Researcher: The target is a bacterial DUF3055 domain-containing protein.

Target sequence: MIDMYLYDDDESAQVQFVGFVGEHSRYDLMLVQTNRHFGKTIVLNMQTNKFGIIGTDDLEEEGYIAHILGVSEIEGNEITAYLNEVIQ

Starting minibinder: SNPMPLGELYRKNGLDGARMAGEDLEALQRLAARYADGGDSADSRELRRLVAQIEALSRRLEQAPEAEKDRIADQMFPLMDQAFEVAIRLIRQ

Predicted starting complex, target first:
Amino acid sequence: MIDMYLYDDDESAQVQFVGFVGEHSRYDLMLVQTNRHFGKTIVLNMQTNKFGIIGTDDLEEEGYIAHILGVSEIEGNEITAYLNEVIQ
Amino acid sequence: SNPMPLGELYRKNGLDGARMAGEDLEALQRLAARYADGGDSADSRELRRLVAQIEALSRRLEQAPEAEKDRIADQMFPLMDQAFEVAIRLIRQ
């Protein structure tokens, strides 16, 4: 039984569901922005159930998006291109 | 790698299947207009054919009794999977 909380906070968040097609696949993402992750976006890959907390510096790291979202490097490049357009 | 079938994707993520199917059909209609309209390649004809089939099923789904809607949706999603595969080939050309 839990008899105390260390924290128990709630907040509103901007949630976007986005699907897009590229030259190599379709992509289905959920993007979440909250005050808890200031300056970064939670990016969930609905195809793999993998996610990361992504900022602009993460987008510059080669292979990072592919690794954390569980896709090929080519697919990761397409997702990175999209995220560069929306996370700025 | 091969994307998950659309019906499975929406079900496992708790997404409203009817809403997502409507949005995907609208996307396929735009893709066909952009990449298949006026074309006479095998893929152009196939994408237009698939979209027409999905549109017919969408109208049937809208008019169907509630007990039949899942069966009709089950027919739509595999066609949508095929249509996106064809559309991606057209984009790549």
């Amino acid at each position: 039984m839990i008899d105390m909380y260390l924290y128990d906070d709630d907040e509103s968040a901007q949630v976007q569901f986005v699907g897009f097609v590229g030259e190599h696949s379709r992509y289905d993402l959920m993007l979440v922005q909250t005050n808890r992750h200031f300056g970064k976006t939670i990016v969930l890959n609905m195809q793999t159930n993998k996610f990361g907390i992504i900022g602009t510096d993460d987008l510059e790291e080669e292979g990072y998006i592919a690794h954390i979202l569980g896709v090929s490097e080519i697919e990761g490049n397409e997702i990175t291109a999209y995220l560069n357009e929306v996370i700025q | 790698s091969n994307p998950m079938p659309l019906g499975e994707l929406y079900r496992k993520n708790g997404l409203d299947g009817a809403r997502m199917a409507g949005e995907d059909l609208e996307a396929l209609q735009r893709l066909a207009a952009r990449y298949a309209d006026g074309g006479d390649s095998a893929d152009s004809r196939e994408l237009r054919r698939l979209v027409a089939q999905i549109e017919a099923l969408s109208r049937r789904l809208e008019q169907a009794p509630e007990a039949e809607k899942d069966r009709i949706a089950d027919q739509m999603f595999p066609l949508m999977d095929q249509a996106f595969e064809v559309a991606i080939r057209l984009i790549r050309q």

Modeller: Every structure and binding effect here comes from computation, not measurement.

Researcher: Binder Ile88, in helix 4, rests against the target's loop residues His24 and Ser25. Which better describes the I88S mutant: a stronger binder than the starting design, or a weaker one?

Modeller: A far weaker one, by prediction, so the starting design remains the current lead. The mutant cannot be placed reliably on the target. Small, polar serine probably fails to cover the loop as isoleucine does.

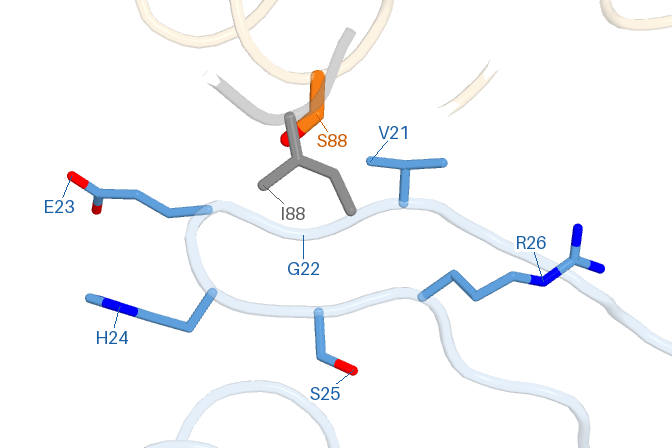
I88S beside target Val21 through Arg26, with the old side chain gray, the new one orange and target residues blue. In every panel, a dashed line is a polar contact in that particular model; the text goes by what most predictions agree on, which may be fewer bonds.

Researcher: Binder Leu6, in helix 1, touches target Arg26, while Phe84, in helix 4, touches target Val21 and Arg26. Suppose L6V and F84W are introduced together. What happens to binding?

Modeller: Little change is predicted, and neither is kept. Val6 makes no consistent contact, while Trp84 meets the same partners as phenylalanine. Nearby contacts rearrange, with binder Leu31 leaving target Val21 and binder Lys12 settling against target Met46. Both substitutions may be tolerated, or their effects may cancel.

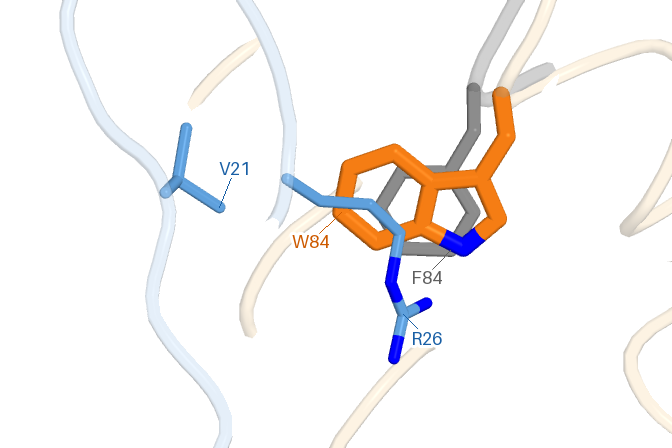
F84W with target Val21 and Arg26, the old binder overlaid on the new pose.

Researcher: Does L6G, which removes the binder side chain lying against target Arg26, improve binding?

Modeller: No, predicted binding is worse, and Leu6 stays. No dependable bound arrangement emerges. Glycine offers no side chain for packing, and its flexibility may also loosen helix 1.

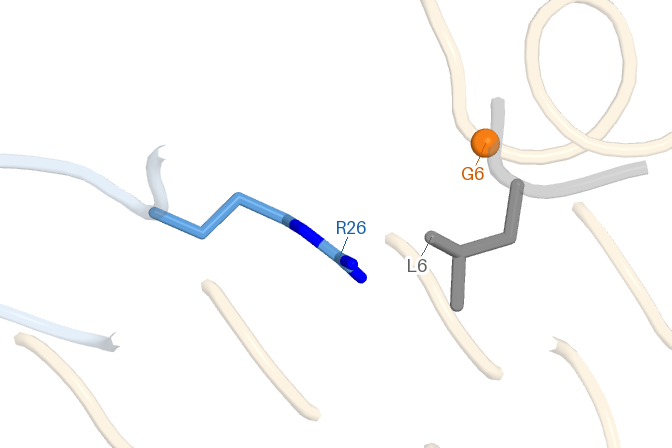
L6G beside target Arg26.

Researcher: Binder Asp24, in helix 2, forms a salt bridge with target Arg26, and binder Ile88 covers target His24 and Ser25. Tell me if D24K with I88K compromises binding.

Modeller: Yes, predicted binding is severely compromised, and the pair is dropped. The mutant's position on the target is uncertain. Lys24 could repel the arginine, and Lys88 puts charge at a packing site, but this mutant cannot separate those effects.

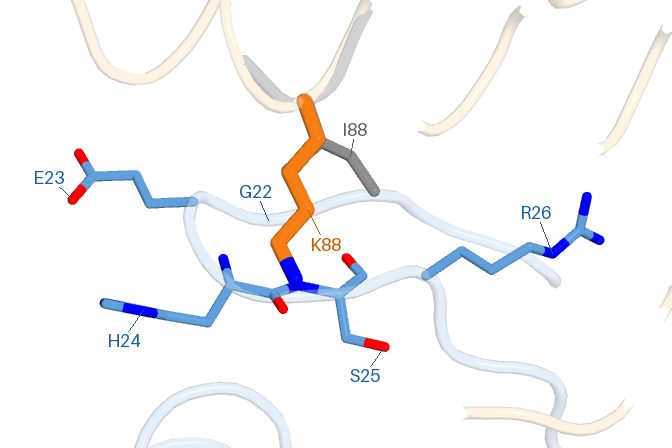
I88K with target Gly22 through Arg26, the mutant overlaid on the earlier design's pose.

Researcher: Binder Arg92, in helix 4, hydrogen-bonds to the backbone of target Glu23. Give me a call on R92Q: keep, cut, or indifferent?

Modeller: Indifferent; computed binding is flat, so Arg92 stays. Glutamine makes the same backbone bond, although binder Leu31 loses touch with target Val21. That bond apparently needs no positive charge.

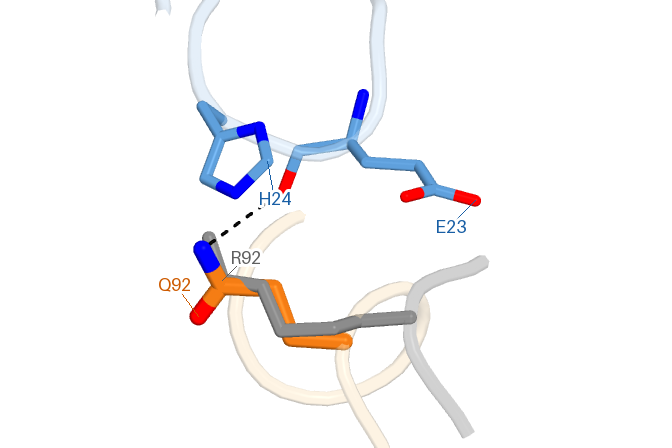
R92Q beside target Glu23 and His24.

Researcher: I'm thinking about I88Y with R92N, replacing the isoleucine against target His24 and Ser25 and the arginine bonded to target Glu23. Worth it?

Modeller: Probably not; binding is predicted to fall sharply, and both are discarded. There is no trustworthy complex to inspect. Tyrosine may be too bulky for the loop, and asparagine too short to reach its backbone.

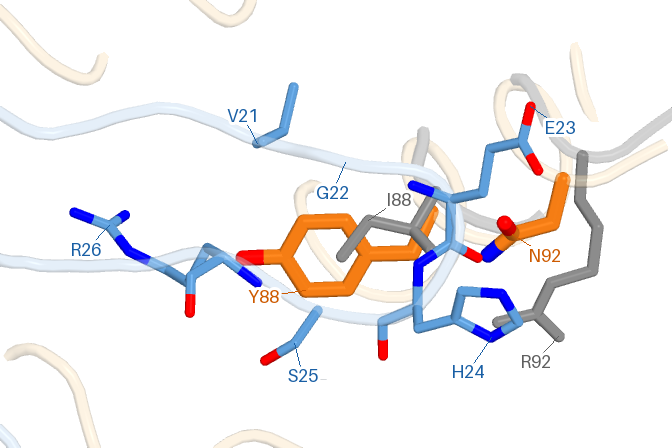
I88Y and R92N with target Val21 through Arg26, the mutant overlaid on the earlier design's pose.

Researcher: Asp16 sits in a binder loop and has no lasting contact with the target. Is the D16N mutant a stronger binder than the current lead, or a weaker one?

Modeller: A stronger one, as modelled, and it becomes the current lead. Asn16 has no regular partner on the target either, so contacts don't explain the gain. Removing a negative charge might help against a target that is acidic overall.

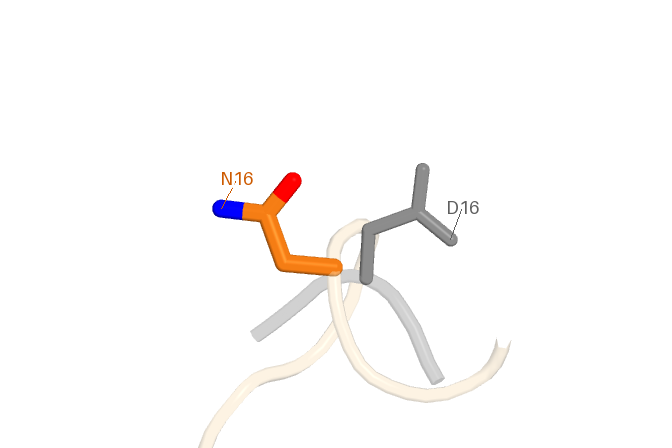
D16N, with no target residue near enough to draw.

Researcher: In the current lead, Ser1 at the binder's tip hydrogen-bonds to target Glu75, and Ile88 still meets target His24 and Ser25. Suppose S1N and I88V are introduced. What happens?

Modeller: Binding is expected to weaken greatly, so neither carries forward. Asn1 only grazes target Val71 and Ser72, while Val88 retains both loop partners. Binder Met4 loses its backbone bond to target Gln47, and binder Phe84 gains contact with target Arg26. The lost hydrogen bonds or valine's smaller surface could be responsible.

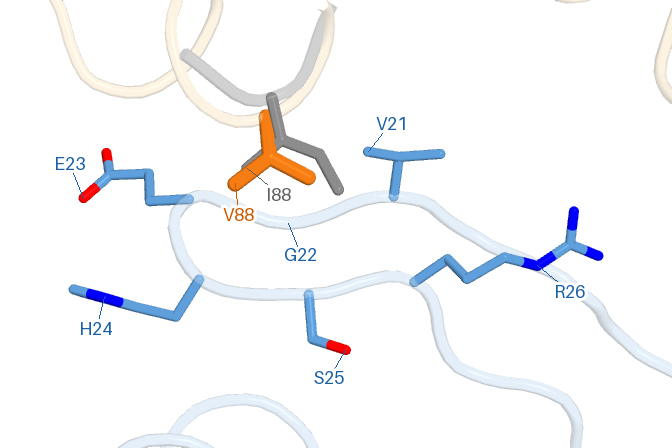
I88V beside target Val21 through Arg26.

Researcher: In binder helix 4, Phe84 touches target Val21, and Ile91 touches target Val21 and Glu23. Does F84G with I91T improve binding?

Modeller: No, it makes predicted binding much worse, and the current lead stands. The mutant finds no convincing placement. Both substitutions remove nonpolar surface from around target Val21, and glycine may destabilize the helix, though their shares are unknown.

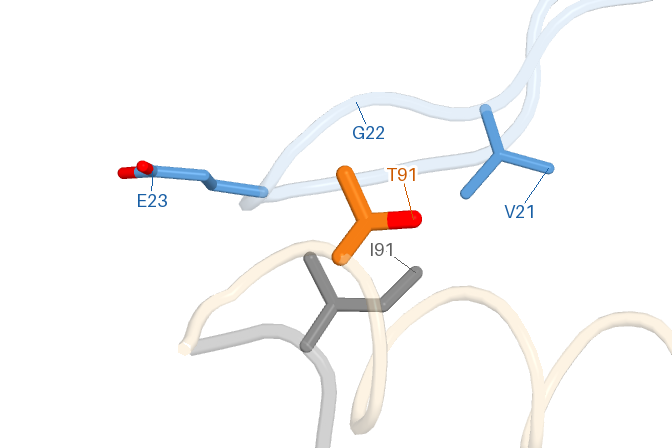
I91T beside target Val21, Gly22 and Glu23.

Researcher: Binder Asn13, in helix 1, just brushes target Met46. Tell me if N13Y compromises binding.

Modeller: It doesn't; it strengthens predicted binding and joins D16N in the current lead. Tyr13 lies against target Leu44 and Met46 and hydrogen-bonds to target Asn49. Binder Leu9 also picks up target Gln47, and binder Phe84 picks up target Arg26, while the binder's Ser1 bond disappears. Tyrosine probably suits this patch because it can both cover nonpolar side chains and bond to a polar neighbour.

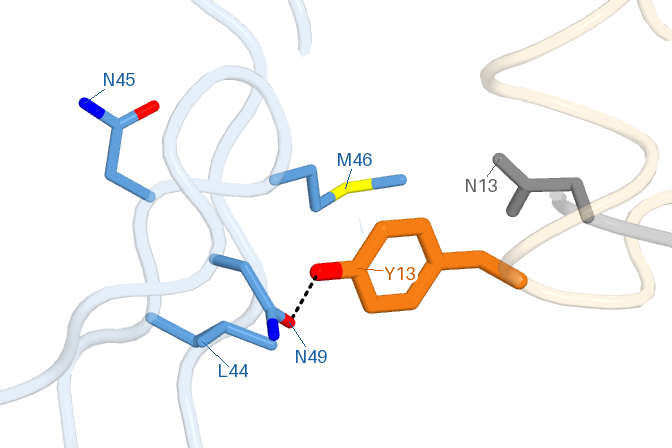
N13Y beside target Leu44, Asn45, Met46 and Asn49.

Researcher: Binder Ile88 now contacts target His24, Ser25 and Arg26. Give me a call on I88K alone: keep, cut, or indifferent?

Modeller: Cut; modelled binding worsens greatly. Of those partners, lysine retains only Ser25. Binder Phe84 leaves target Val21 and binder Met4 loses its packing against target Gln47, despite new contacts from helix 1. A flexible, charged side chain seems a poor replacement for compact, nonpolar isoleucine, even on an acidic target.

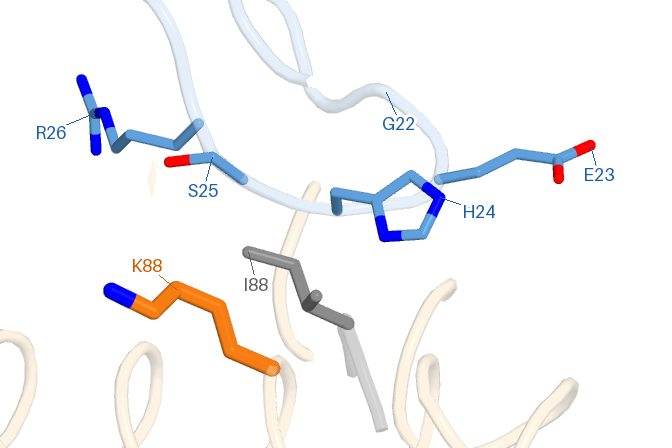
I88K beside target Gly22 through Arg26.

Researcher: I'm thinking about R92Q in this current lead, where binder Arg92 only skims target Glu23 and His24. Worth it?

Modeller: Not for binding; no real change is expected, and it isn't kept. Gln92 bonds to the backbone of target Glu23 and binder Lys12 bonds to target Asn49, while binder Met4 stops packing against target Gln47. Exposed hydrogen bonds may add little because they replace bonds to water.

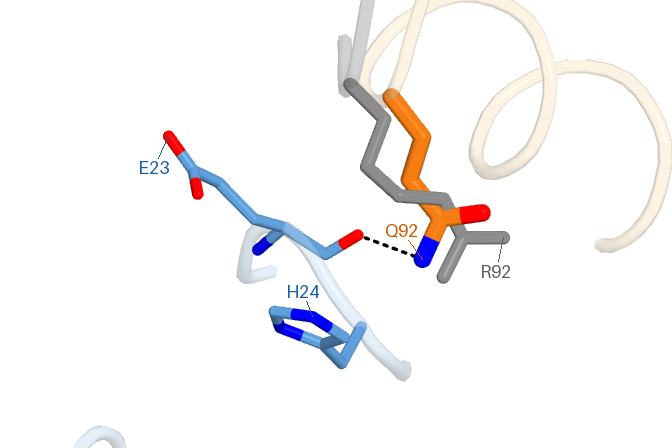
R92Q with target Glu23 and His24.

Researcher: Leu15, in a binder loop, leans on target Phe17. Which better describes the L15T mutant: stronger than the current lead, or weaker?

Modeller: Weaker, according to the prediction, so Leu15 stays. Threonine holds no persistent contact. Binder Tyr13 loses target Leu44, though it gains a bond to the backbone of target Met46, and binder Leu9 loses target Gln47. Leucine's longer nonpolar side chain probably reaches the aromatic ring and steadies its neighbours.

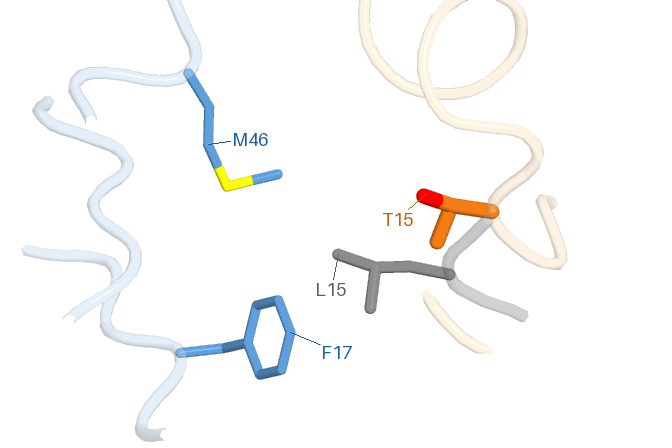
L15T beside target Phe17 and Met46.

Researcher: Binder Asp24 pairs with target Arg26, and binder Phe84 lies against target Val21 and Arg26. Suppose D24Y and F84V go in together. What happens to binding?

Modeller: It is predicted to weaken a great deal, and both are dropped. Tyr24 scarcely reaches the arginine, and Val84 keeps the arginine but loses target Val21. Contacts also shuffle near the binder's N-terminus, and binder Ile88 leaves target His24. Losing the salt bridge, the aromatic ring or both could explain the fall.

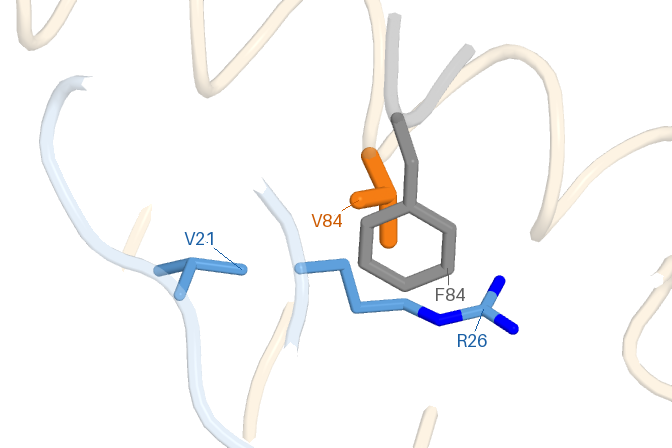
F84V beside target Val21 and Arg26.

Researcher: Binder Ile91 sits against target Val21 and Glu23. Does I91E improve binding?

Modeller: No, computed binding is far worse, so Ile91 stays. Glu91 touches target Gly22 and Glu23 but no longer Val21. It likely pays both for giving up nonpolar contact and for bringing a negative charge next to another glutamate.

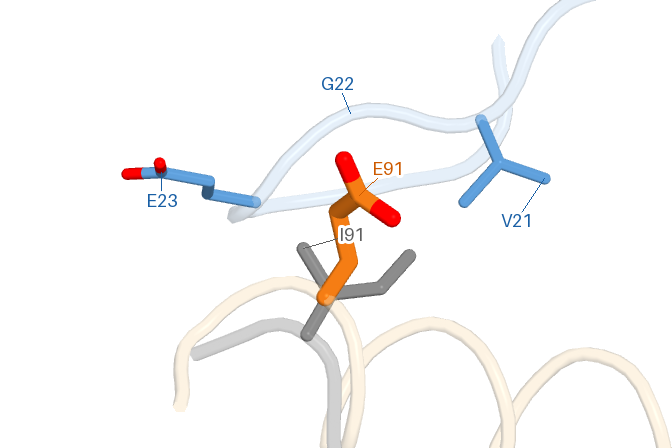
I91E beside target Val21, Gly22 and Glu23.

Researcher: Met4, in the binder's opening loop, touches target Gln47 and makes a backbone hydrogen bond to it. Binder Leu9, in helix 1, contacts target Asp28, Met46 and Gln47. Tell me if M4N with L9M compromises binding.

Modeller: It doesn't; predicted binding strengthens, and both enter the current lead. Asn4 has no stable contact, while Met9 keeps leucine's partners. Binder Lys12 gains a bond to target Asn49, and binder Leu15 reaches target Met46. Flexible Met9 may let the helix settle better, but neither substitution can be credited alone.

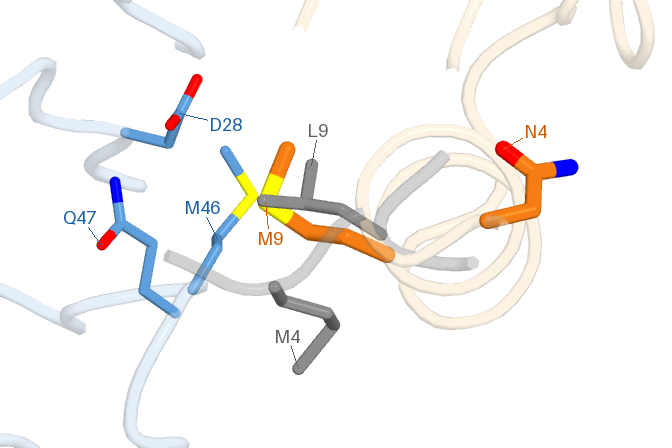
L9M and M4N with target Asp28, Met46 and Gln47.

Researcher: Binder Leu6 still rests against target Arg26. Your call on L6W: keep, cut, or indifferent?

Modeller: Cut; predicted binding drops steeply. Trp6 touches target Met46 as well as Arg26, but the hydrogen bonds from binder Tyr10 to target Arg26 and binder Lys12 to target Asn49 are lost. The large ring may crowd its neighbours out of position.

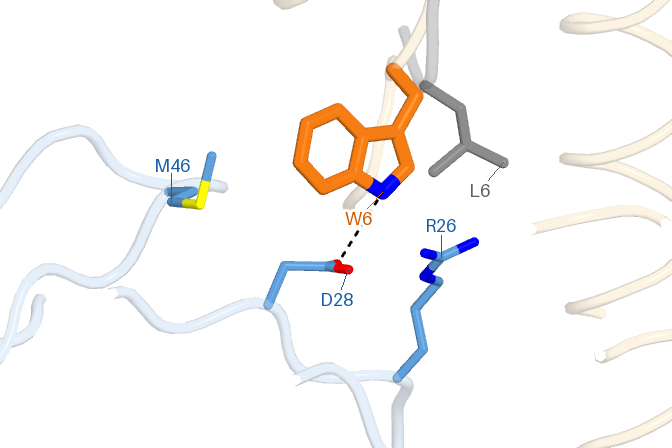
L6W beside target Arg26, Asp28 and Met46.

Researcher: Binder Asn4 has no regular target partner, while binder Tyr13 covers target Leu44 and Met46 and bonds to Asn49. I'm thinking about reverting both, with N4M and Y13N. Worth it?

Modeller: Probably not; a large fall in binding is predicted, and the current lead stands. Met4 regains target Gln47, but Asn13 hardly reaches target Met46. The binder shifts, and its Met9, Tyr10 and Leu15 lose target Met46, Arg26 and Phe17, respectively. Losing tyrosine is the likelier cause, given the gain from N13Y alone, though N4M may contribute.

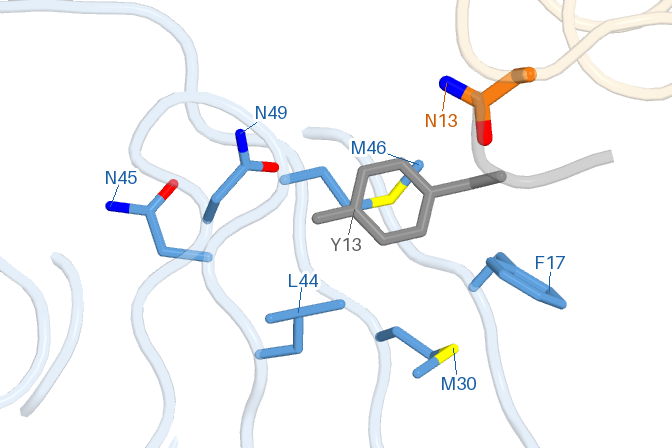
Y13N with target Phe17, Met30, Leu44, Asn45, Met46 and Asn49.

Researcher: Which design comes out best overall?

Modeller: The one carrying M4N, L9M, N13Y and D16N. It is predicted to bind far better than the start, with a confidently modelled interface.

Final sequence: SNPNPLGEMYRKYGLNGARMAGEDLEALQRLAARYADGGDSADSRELRRLVAQIEALSRRLEQAPEAEKDRIADQMFPLMDQAFEVAIRLIRQ

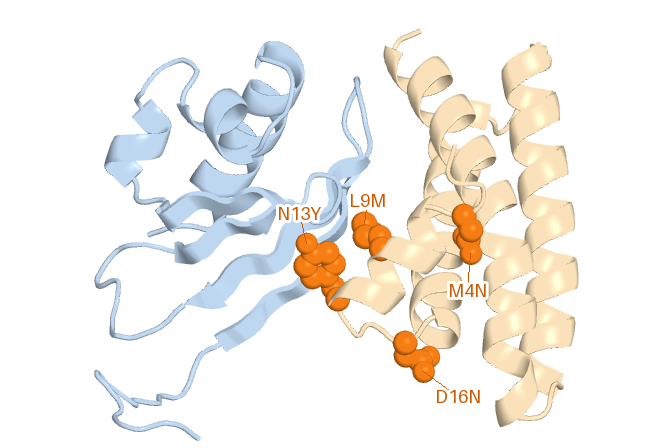
The whole final complex, with the target pale blue, the binder pale orange and side chains that differ from the start as orange spheres.

Researcher: What does this target want from a binder?

Modeller: The predictions favor nonpolar cover over two areas. Along target Val21 to Arg26, they favor isoleucine at binder positions 88 and 91, and probably an aromatic ring at 84, although that position only changes in paired substitutions. Binder position 92 accepts arginine or glutamine. Target Arg26 takes a salt bridge from binder Asp24, a hydrogen bond from Tyr10 and packing from Phe84 and Leu6, with a medium-sized nonpolar side chain looking best at 6.

Around target Phe17, Leu44 and Met46, they favor tyrosine at binder position 13, which also bonds to target Asn49, and leucine at 15. They also prefer binder Met9 together with Asn4, and neutral asparagine over aspartate at 16.

They argue against serine or lysine at binder position 88, glutamate at 91, threonine at 15, and either glycine or tryptophan at 6.